The target is a PAS domain S-box protein from Actinomycetota.

Target sequence: MESEGHDNVDGADMEETVADTAESLLAFENAALPLGVLDPAGRIVLANRALRRLLGYELDELVGKSVQDLVVADGADVDEQWQRRVDSDARATPERRLRLWRKDGSLLRVRASSVSVPDSQGAIRYLVARAVVDL

Starting minibinder: SSEENEELKKILNAAYKAQFTFIREQRGKNKEIRDLIDEILKKIPDDKLYKVIMRIENADNEEMIKVLKEFLKKL

The two are predicted to dock like this:
């Protein structure tokens, strides 16, 4: 059969229409980069396995936690810094050095950055954070 | 539930969209990669971005360019 649009669409579209959120979640879970998804209040809504292992938490322990409580406050107002990030029109930030509390109370030094992700109206719906160990 | 699944889908889409932004910044001195990522984000639906990420997350620049072009060619 000869067509410019191709024969490759109908069957693939039906399979992709049924495409599985579980496959997408599994790929996020297994990614090597420690990743967290935050709401604009700074609450963690999802964290992949790499991030959970890094901090020593299970998923149900992290979801709902405020990222501001995980950051070591060392003279700066962490809540104010978070609000400035949310109010910023920058979609992505440069890496910053931060210290985080692990669940066991030990310190973890990371280089961290985030990307804001807007909803359809342009308001920030999520911020996605990456964190890597600072050697 | 259907509403919970939709919210999880949105969260994951946000994560994959952001991963392209992280890669763009990490690799962005390479103009071809920067331009290809911009085209991917424009043309690939958000709920399909994870398939692209799965192919490129460990790729060097040369392999990444090849893979991104493959995805754009299929459109």
């Amino acid at each position: 059969m000869e067509s410019e649009g191709h024969d490759n669409v109908d069957g693939a579209d039906m399979e992709e229409t049924v495409a599985d959120t579980a496959e997408s979640l599994l790929a996020f879970e297994n990614a090597a980069l420690p990743l967290g998804v935050l709401d604009p209040a700074g609450r963690i809504v999802l964290a992949n396995r790499a991030l959970r292992r890094l901090l020593g938490y299970e998923l149900d322990e992290l979801v709902g936690k405020s990222v501001q409580d995980l950051v070591v406050a060392d003279g700066a107002d962490v809540d104010e810094q978070w609000q400035r990030r949310v109010d910023s029109d920058a979609r992505a930030t440069p890496e910053r050095r931060l210290r985080l509390w692990r669940k066991d109370g030990s310190l973890l030094r990371v280089r961290a950055s985030s990307v804001s992700v807007p909803d359809s109206q342009g308001a920030i719906r999520y911020l996605v954070a990456r964190a890597v160990v600072d050697l | 539930s259907s509403e919970e699944n939709e919210e999880l889908k949105k969260i994951l889409n946000a994560a994959y969209k952001a991963q392209f932004t992280f890669i763009r910044e990490q690799r962005g001195k390479n103009k071809e990669i920067r331009d290809l990522i911009d085209e991917i984000l424009k043309k690939i639906p958000d709920d399909k971005l994870y398939k692209v990420i799965m192919r490129i997350e460990n790729a060097d620049n040369e392999e990444m360019i090849k893979v991104l072009k493959e995805f754009l060619k299929k459109l």

Every structure and binding effect here comes from computation, not from measurement.

Problem: The claim is that Glu7Tyr, Gln19Leu, Phe22Gln and Glu25Ile improve the starting binder, our first reference. Agree or disagree?

Solution: Disagree; predicted binding is far worse. In the reference, Glu7 forms a salt bridge with target Arg125, and Phe22 rests against target Val115, Val128 and Arg130. Losing that charge and that ring plausibly hurts, but the variant cannot be placed reliably.

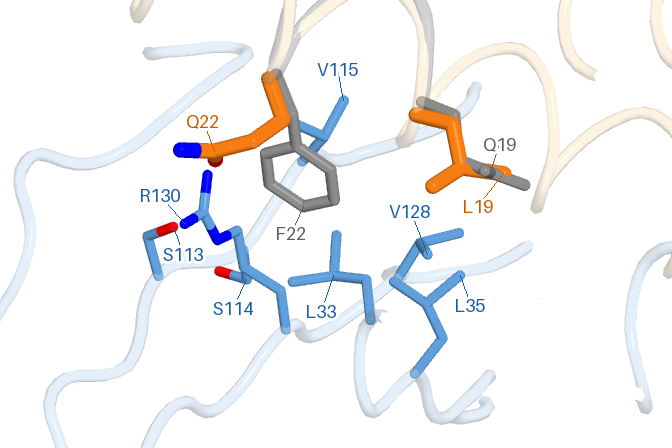
Phe22Gln and Gln19Leu overlaid on the reference pose near target Leu35, Val115 and Val128, with old side chains gray, new ones orange and target residues blue. The close-ups each come from a single predicted structure, whose polar contacts are dashed; the discussion ignores those that don't recur across predictions.

Problem: Do Glu7Ile and Ala15Gly improve complementarity with the target?

Solution: No, modelled binding worsens greatly, and no trustworthy pose emerges. Isoleucine cannot reproduce Glu7's polar bonds to target Arg125 and Tyr126. Glycine removes the methyl that meets target Phe28 and may also loosen the binder's first helix.

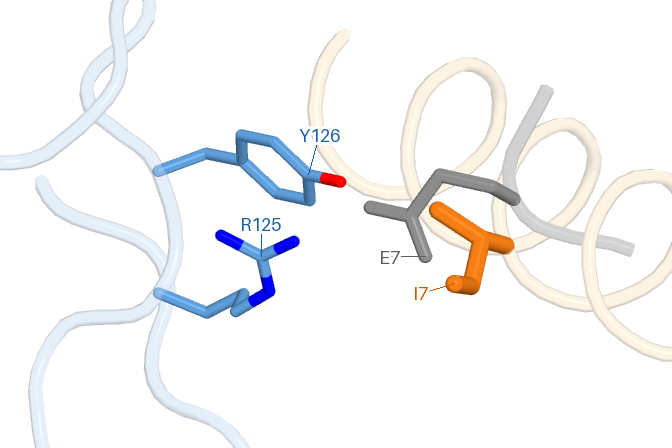
Glu7Ile overlaid on the reference pose beside target Arg125 and Tyr126.

Problem: Ala14Leu with Glu25Val: keep or toss?

Solution: Toss; predicted binding worsens. Leu14 meets target Val117 and Tyr126 just as alanine does, Val25 grazes target Ala92, and binder Lys51 gains a salt bridge to target Asp20. These contacts do not explain the loss.

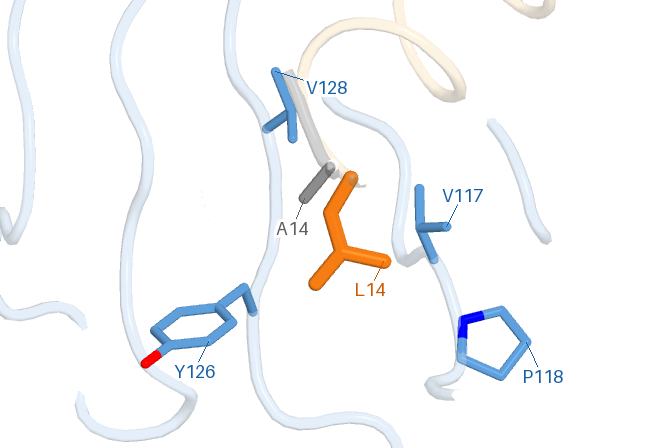
Ala14Leu beside target Val117 and Tyr126.

Problem: Lys9Arg with Glu57Val makes a better binder. Agree or disagree?

Solution: Agree; it is predicted to bind better and becomes the reference. Arg9 brushes target Thr17 and Thr21, while Val57 has no lasting partner. The benefit may be indirect, since binder Leu12 now reaches target Leu46, and binder Thr21 meets target Arg91 and Ala92.

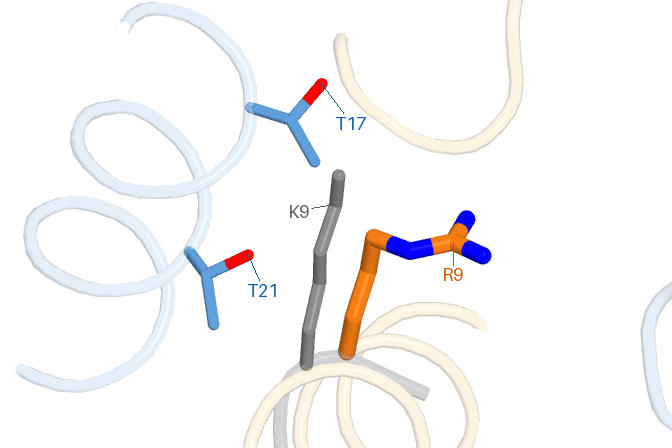
Lys9Arg beside target Thr17 and Thr21.

Problem: Do Ser2Met, Glu6Asp, Leu12Ala and Ala15Val improve the fit?

Solution: No, computed binding is far worse. Leu12 spans target Ser24, Leu25, Phe28 and Leu46, whereas alanine reaches only Leu25. Val15 still meets target Phe28, and binder positions 2 and 6 stay off the interface. Lost hydrophobic packing is a likely cause, though this round cannot isolate it.

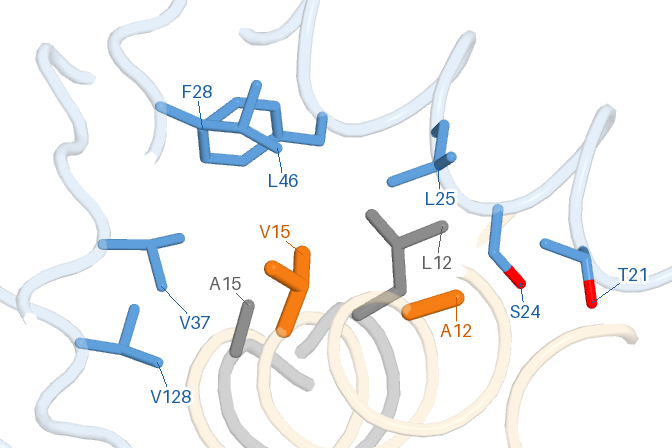
Leu12Ala and Ala15Val near target Leu25, Phe28 and Leu46.

Problem: Ala18Val with Lys48Ala: keep or toss?

Solution: Toss; predicted binding falls sharply. Ala48 gives up lysine's salt bridges to target Glu16 and Asp20. Val18 adds contact with target Arg130, but the binder shifts, and its Ile11 leaves target Val45 and Leu46. Lost charge, added bulk or both could be responsible.

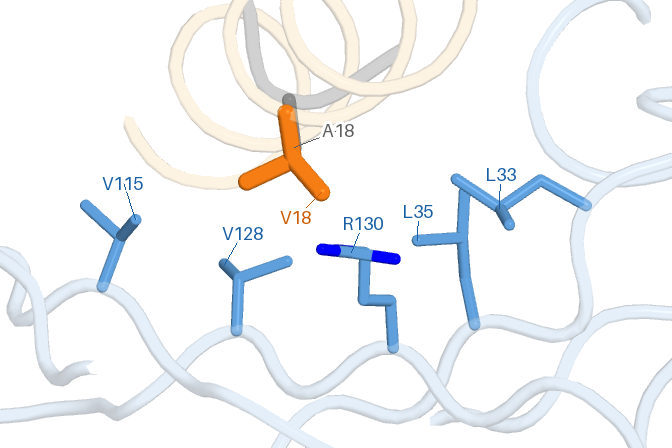
Ala18Val near target Val115, Val128 and Arg130, with the old binder overlaid on the new pose.

Problem: Ser2Leu with Glu6Lys beats the reference. Agree or disagree?

Solution: Disagree; predicted binding is about equal, so the reference stays. Leu2 only skims target Met14, and binder position 6 has no steady partner with either charge. The start of this helix seems to contribute little.

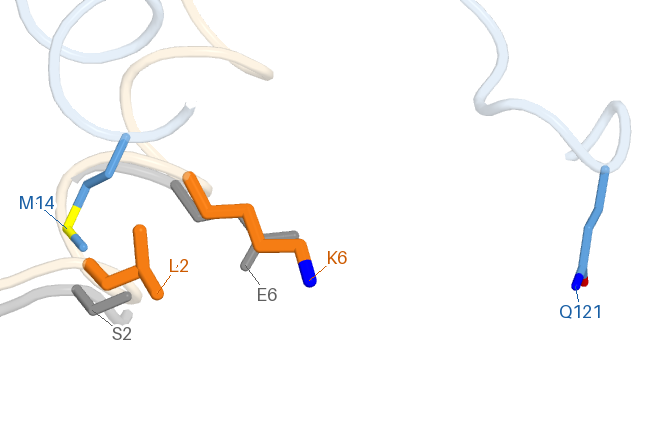
Ser2Leu and Glu6Lys with target Met14 and Gln121.

Problem: Do Glu7Tyr, Leu8Lys, Arg9Tyr and Ala14Met improve complementarity?

Solution: No, modelled binding is much worse. Tyr9 settles against target Asp20 and Thr21, and Met14 adds target Asp119, but Lys8 loses leucine's packing with target Thr21, Leu25 and Leu46. Binder Thr21 and Phe22 also leave target Ala92. No single mutation can be blamed.

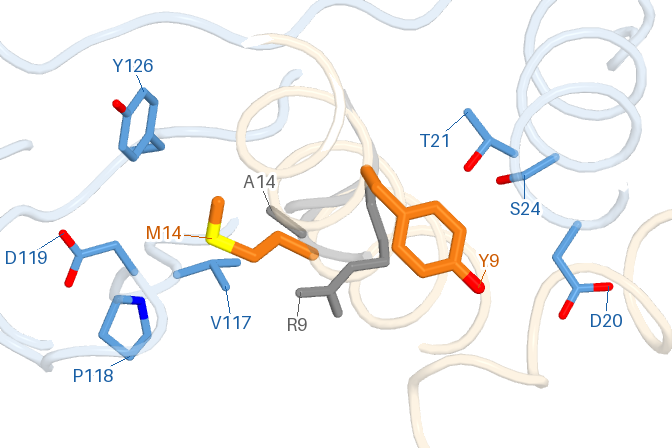
Ala14Met and Arg9Tyr near target Asp20, Thr21, Val117 and Asp119.

Problem: Phe22Pro with Tyr50Gln: keep or toss?

Solution: Toss; expected binding is far weaker, with no dependable pose. In the reference, Phe22 covers the target strands around Val115 and Val128, while Tyr50 hydrogen-bonds to target Asp20 and Glu23. Both rings disappear, and proline, lacking a backbone hydrogen-bond donor, probably distorts the first helix.

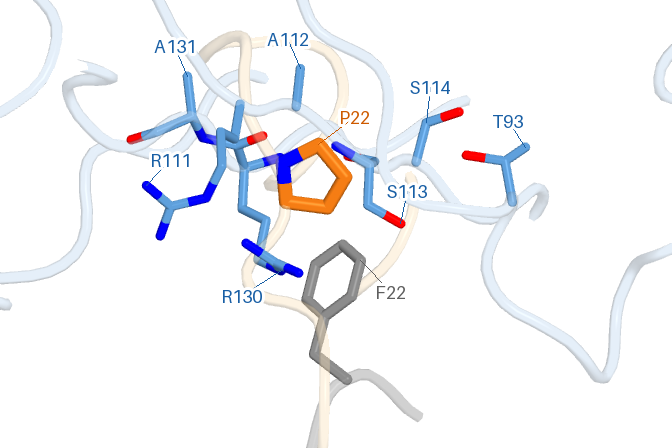
Phe22Pro overlaid on the reference pose near target Ser113, Ser114 and Arg130.

Problem: Arg9Asn with Tyr16Glu makes a better binder. Agree or disagree?

Solution: Disagree; it is predicted to bind far worse. Asn9 hydrogen-bonds to target Thr21, and binder Glu16 to target Ser24, but tyrosine's packing against target Phe28 vanishes and the pose moves. The new polar bonds may be poor compensation for an aromatic contact.

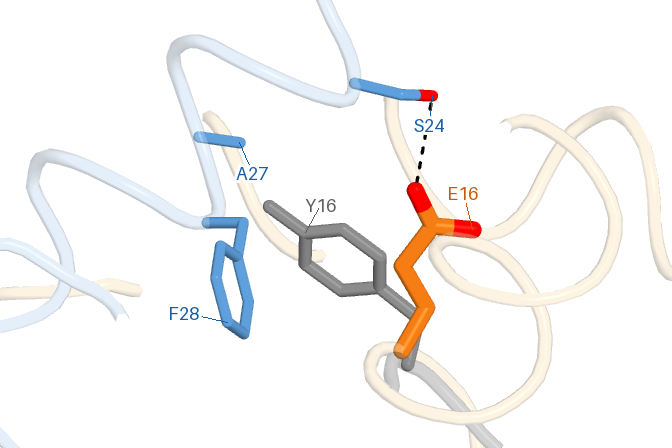
Tyr16Glu beside target Ser24, Ala27 and Phe28.

Problem: Do Tyr16His and Asp60Glu improve the fit?

Solution: No, computed binding is essentially unchanged, and the reference stays. His16 hydrogen-bonds to target Ser24 and lies against target Ala27 and Phe28, while Glu60 stays clear of the target. A smaller ring can apparently do tyrosine's job here.

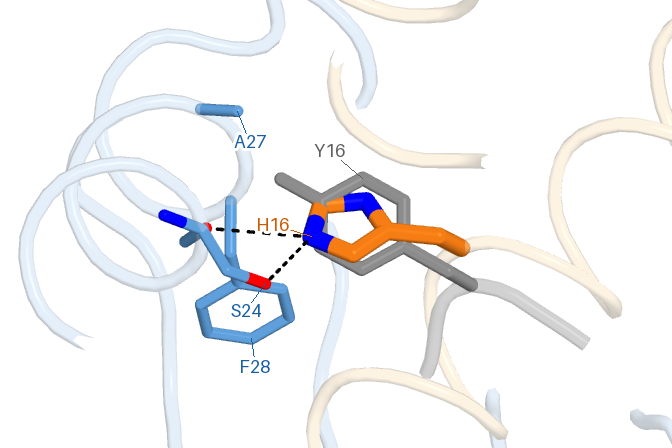
Tyr16His beside target Ser24, Ala27 and Phe28.

Problem: Tyr16His with Gln19Asn: keep or toss?

Solution: Keep; predicted binding improves, giving a new reference. His16 repeats its contacts from the previous round. The shorter Asn19 still meets target Leu35, and binder Phe22 gains target Leu35 and Ala129. Comparing the two rounds points toward Asn19, although it may depend on His16 to help.

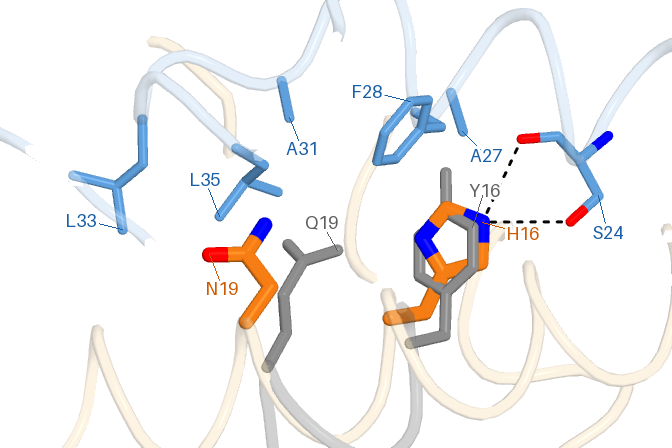
Tyr16His and Gln19Asn near target Ser24, Phe28 and Leu35.

Problem: Met54Lys with Asn58Tyr beats the reference. Agree or disagree?

Solution: Disagree; modelled binding is about equal, and neither mutation is kept. Methionine's packing against target Ala27 gives way to glancing contacts with target Glu23 and Ala27, while Tyr58 just reaches target Asn30. This edge of the interface appears tolerant.

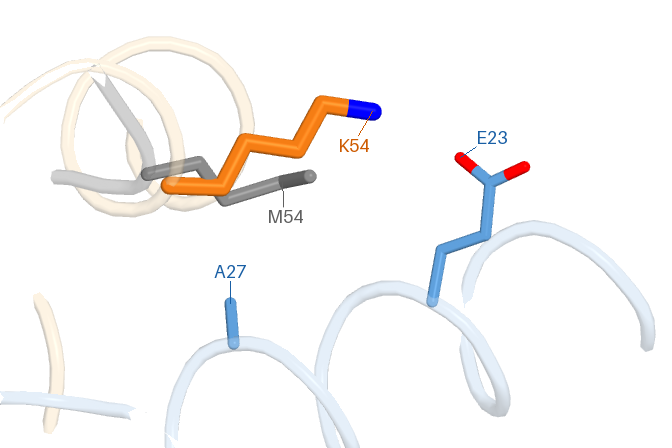
Met54Lys beside target Glu23 and Ala27.

Problem: Do Asn5Leu, Phe22Tyr, Lys29Gly and Val57Glu improve complementarity?

Solution: Yes, predicted binding improves, and all four enter the reference. Leu5 lies against target Thr17 and Thr21, whose methyl groups suit a nonpolar partner. Tyr22 keeps target Arg130 but moves from the patch around Val115 and Val128 to Leu33 and Val132. Glu57 hydrogen-bonds to the backbone of target Ala32, and Gly29 has no steady contact. The credit cannot be divided among them.

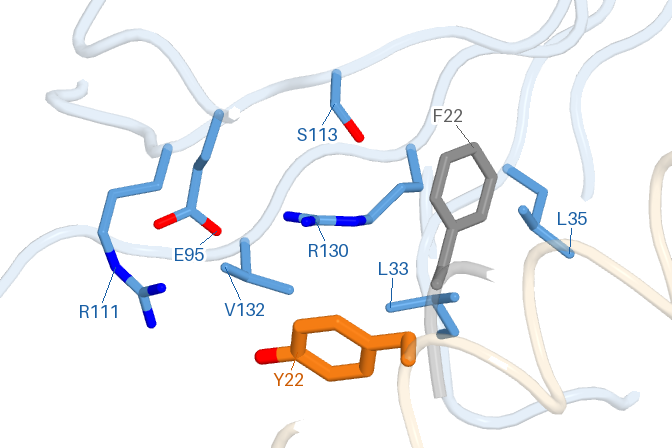
Phe22Tyr near target Leu33, Arg130 and Val132.

Problem: Leu8Arg with Ala18Ser: keep or toss?

Solution: Either; computed binding hardly moves, so the reference stands. Leu8 now rests only against target Thr21, which arginine still grazes. Ser18 trades alanine's faint contacts with target Val115 and Val128 for one with Arg130. Such light engagement may explain why polar replacements are tolerated.

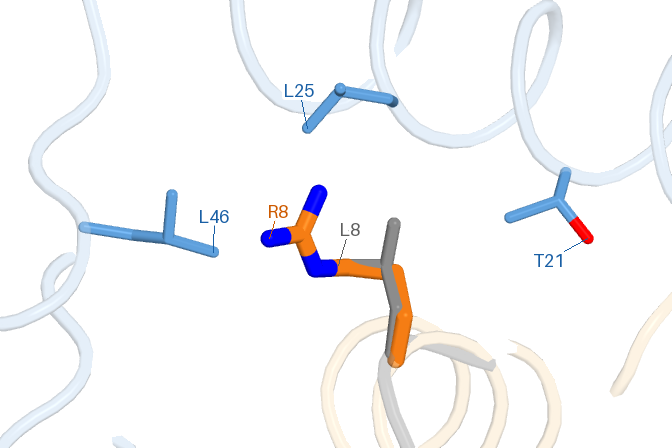
Leu8Arg near target Thr21, Leu25 and Leu46.

Problem: Met64Ala with Lys73Glu makes a better binder. Agree or disagree?

Solution: Disagree; predicted binding is about the same, and neither is carried forward. Both positions lie in the binder's fourth helix, without steady target contact before or after, which probably explains the indifference.

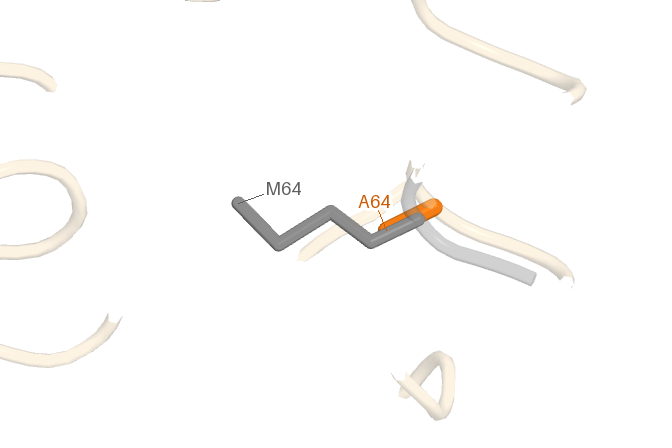
Met64Ala, with no target residue near enough to draw.

Problem: Do Glu7Ala and Leu12Glu improve the fit?

Solution: No, modelled binding is far worse, and the binder finds no reliable placement. Alanine cannot keep Glu7's bonds to target Arg125 and Tyr126. Glu12 would put a charge where leucine meets target Leu25 and Phe28, likely at a steep cost in shedding water. Either mutation might be enough.

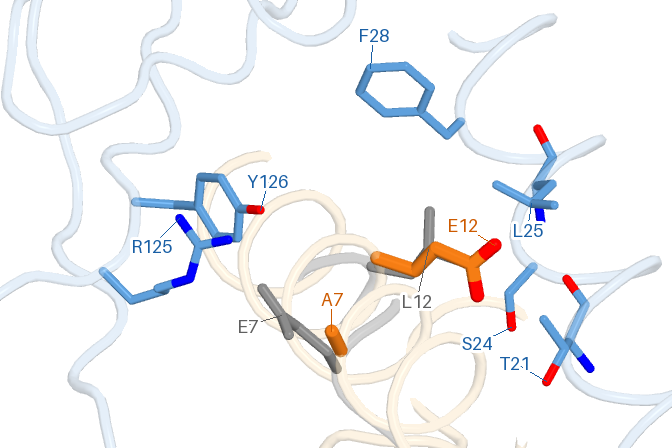
Leu12Glu and Glu7Ala with target Leu25, Phe28, Arg125 and Tyr126.

Problem: Ala14Ile, Asn19Tyr, Tyr50Arg and Met54Leu: keep or toss?

Solution: Toss; predicted binding worsens greatly. Ile14 meets target Val117, Tyr19 spreads over target Ala31, Leu33 and Leu35, and Arg50 forms salt bridges with target Asp20 and Glu23. However, binder Lys48 loses its bridge to Asp20, and Leu54 leaves target Ala27. Competition between the positive side chains, or crowding by the larger residues, may outweigh the gains.

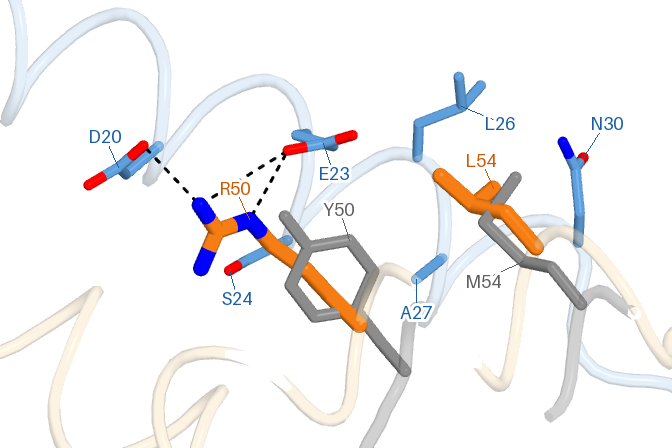
Tyr50Arg and Met54Leu near target Asp20, Glu23, Ala27 and Asn30.

The best design comes from round 14 and is predicted to bind far better than the start. It carries Asn5Leu, Lys9Arg, Tyr16His, Gln19Asn, Phe22Tyr and Lys29Gly, with position 57 back to glutamate.

Final sequence: SSEELEELRKILNAAHKANFTYIREQRGGNKEIRDLIDEILKKIPDDKLYKVIMRIENADNEEMIKVLKEFLKKL

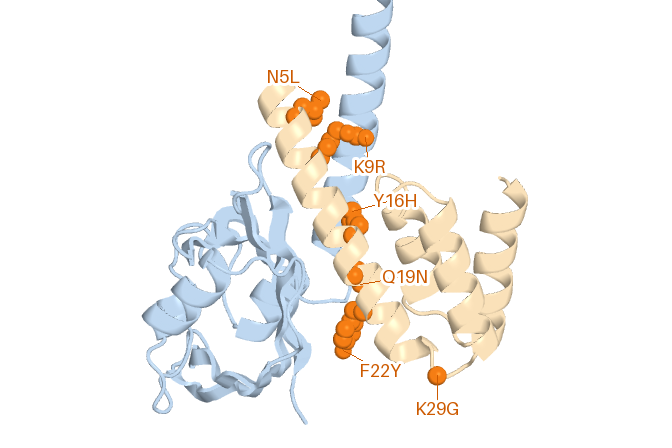
The final complex, with the target pale blue, the binder pale orange and side chains that differ from the start as orange spheres.

What, then, does this target want? Along the binder's first helix, the predictions favor nonpolar side chains: Leu5 against target Thr17 and Thr21, Ile11 against target Val37 and Tyr126, and Leu12 and Ala15 against target Phe28. They favor a hydrogen-bonding ring at position 16 for target Ser24 and Phe28, a compact Asn19 by target Leu33, and an aromatic residue at position 22 beside target Arg130.

Around this core, the favored design pairs Glu7 with target Arg125, Glu25 with target Arg130, and Glu57 with the backbone of target Ala32. Binder Arg9, Lys48 and Tyr50 offer positive charge or hydrogen bonds to the target's acidic patch at Asp20 and Glu23.

The predictions argue against shrinking or charging binder Leu12, removing the rings at 16, 22 or 50, dropping the charges at 7 or 48, enlarging Ala14, and putting glycine or proline inside the first helix. Each of these warnings is an inference from mutations made in combination.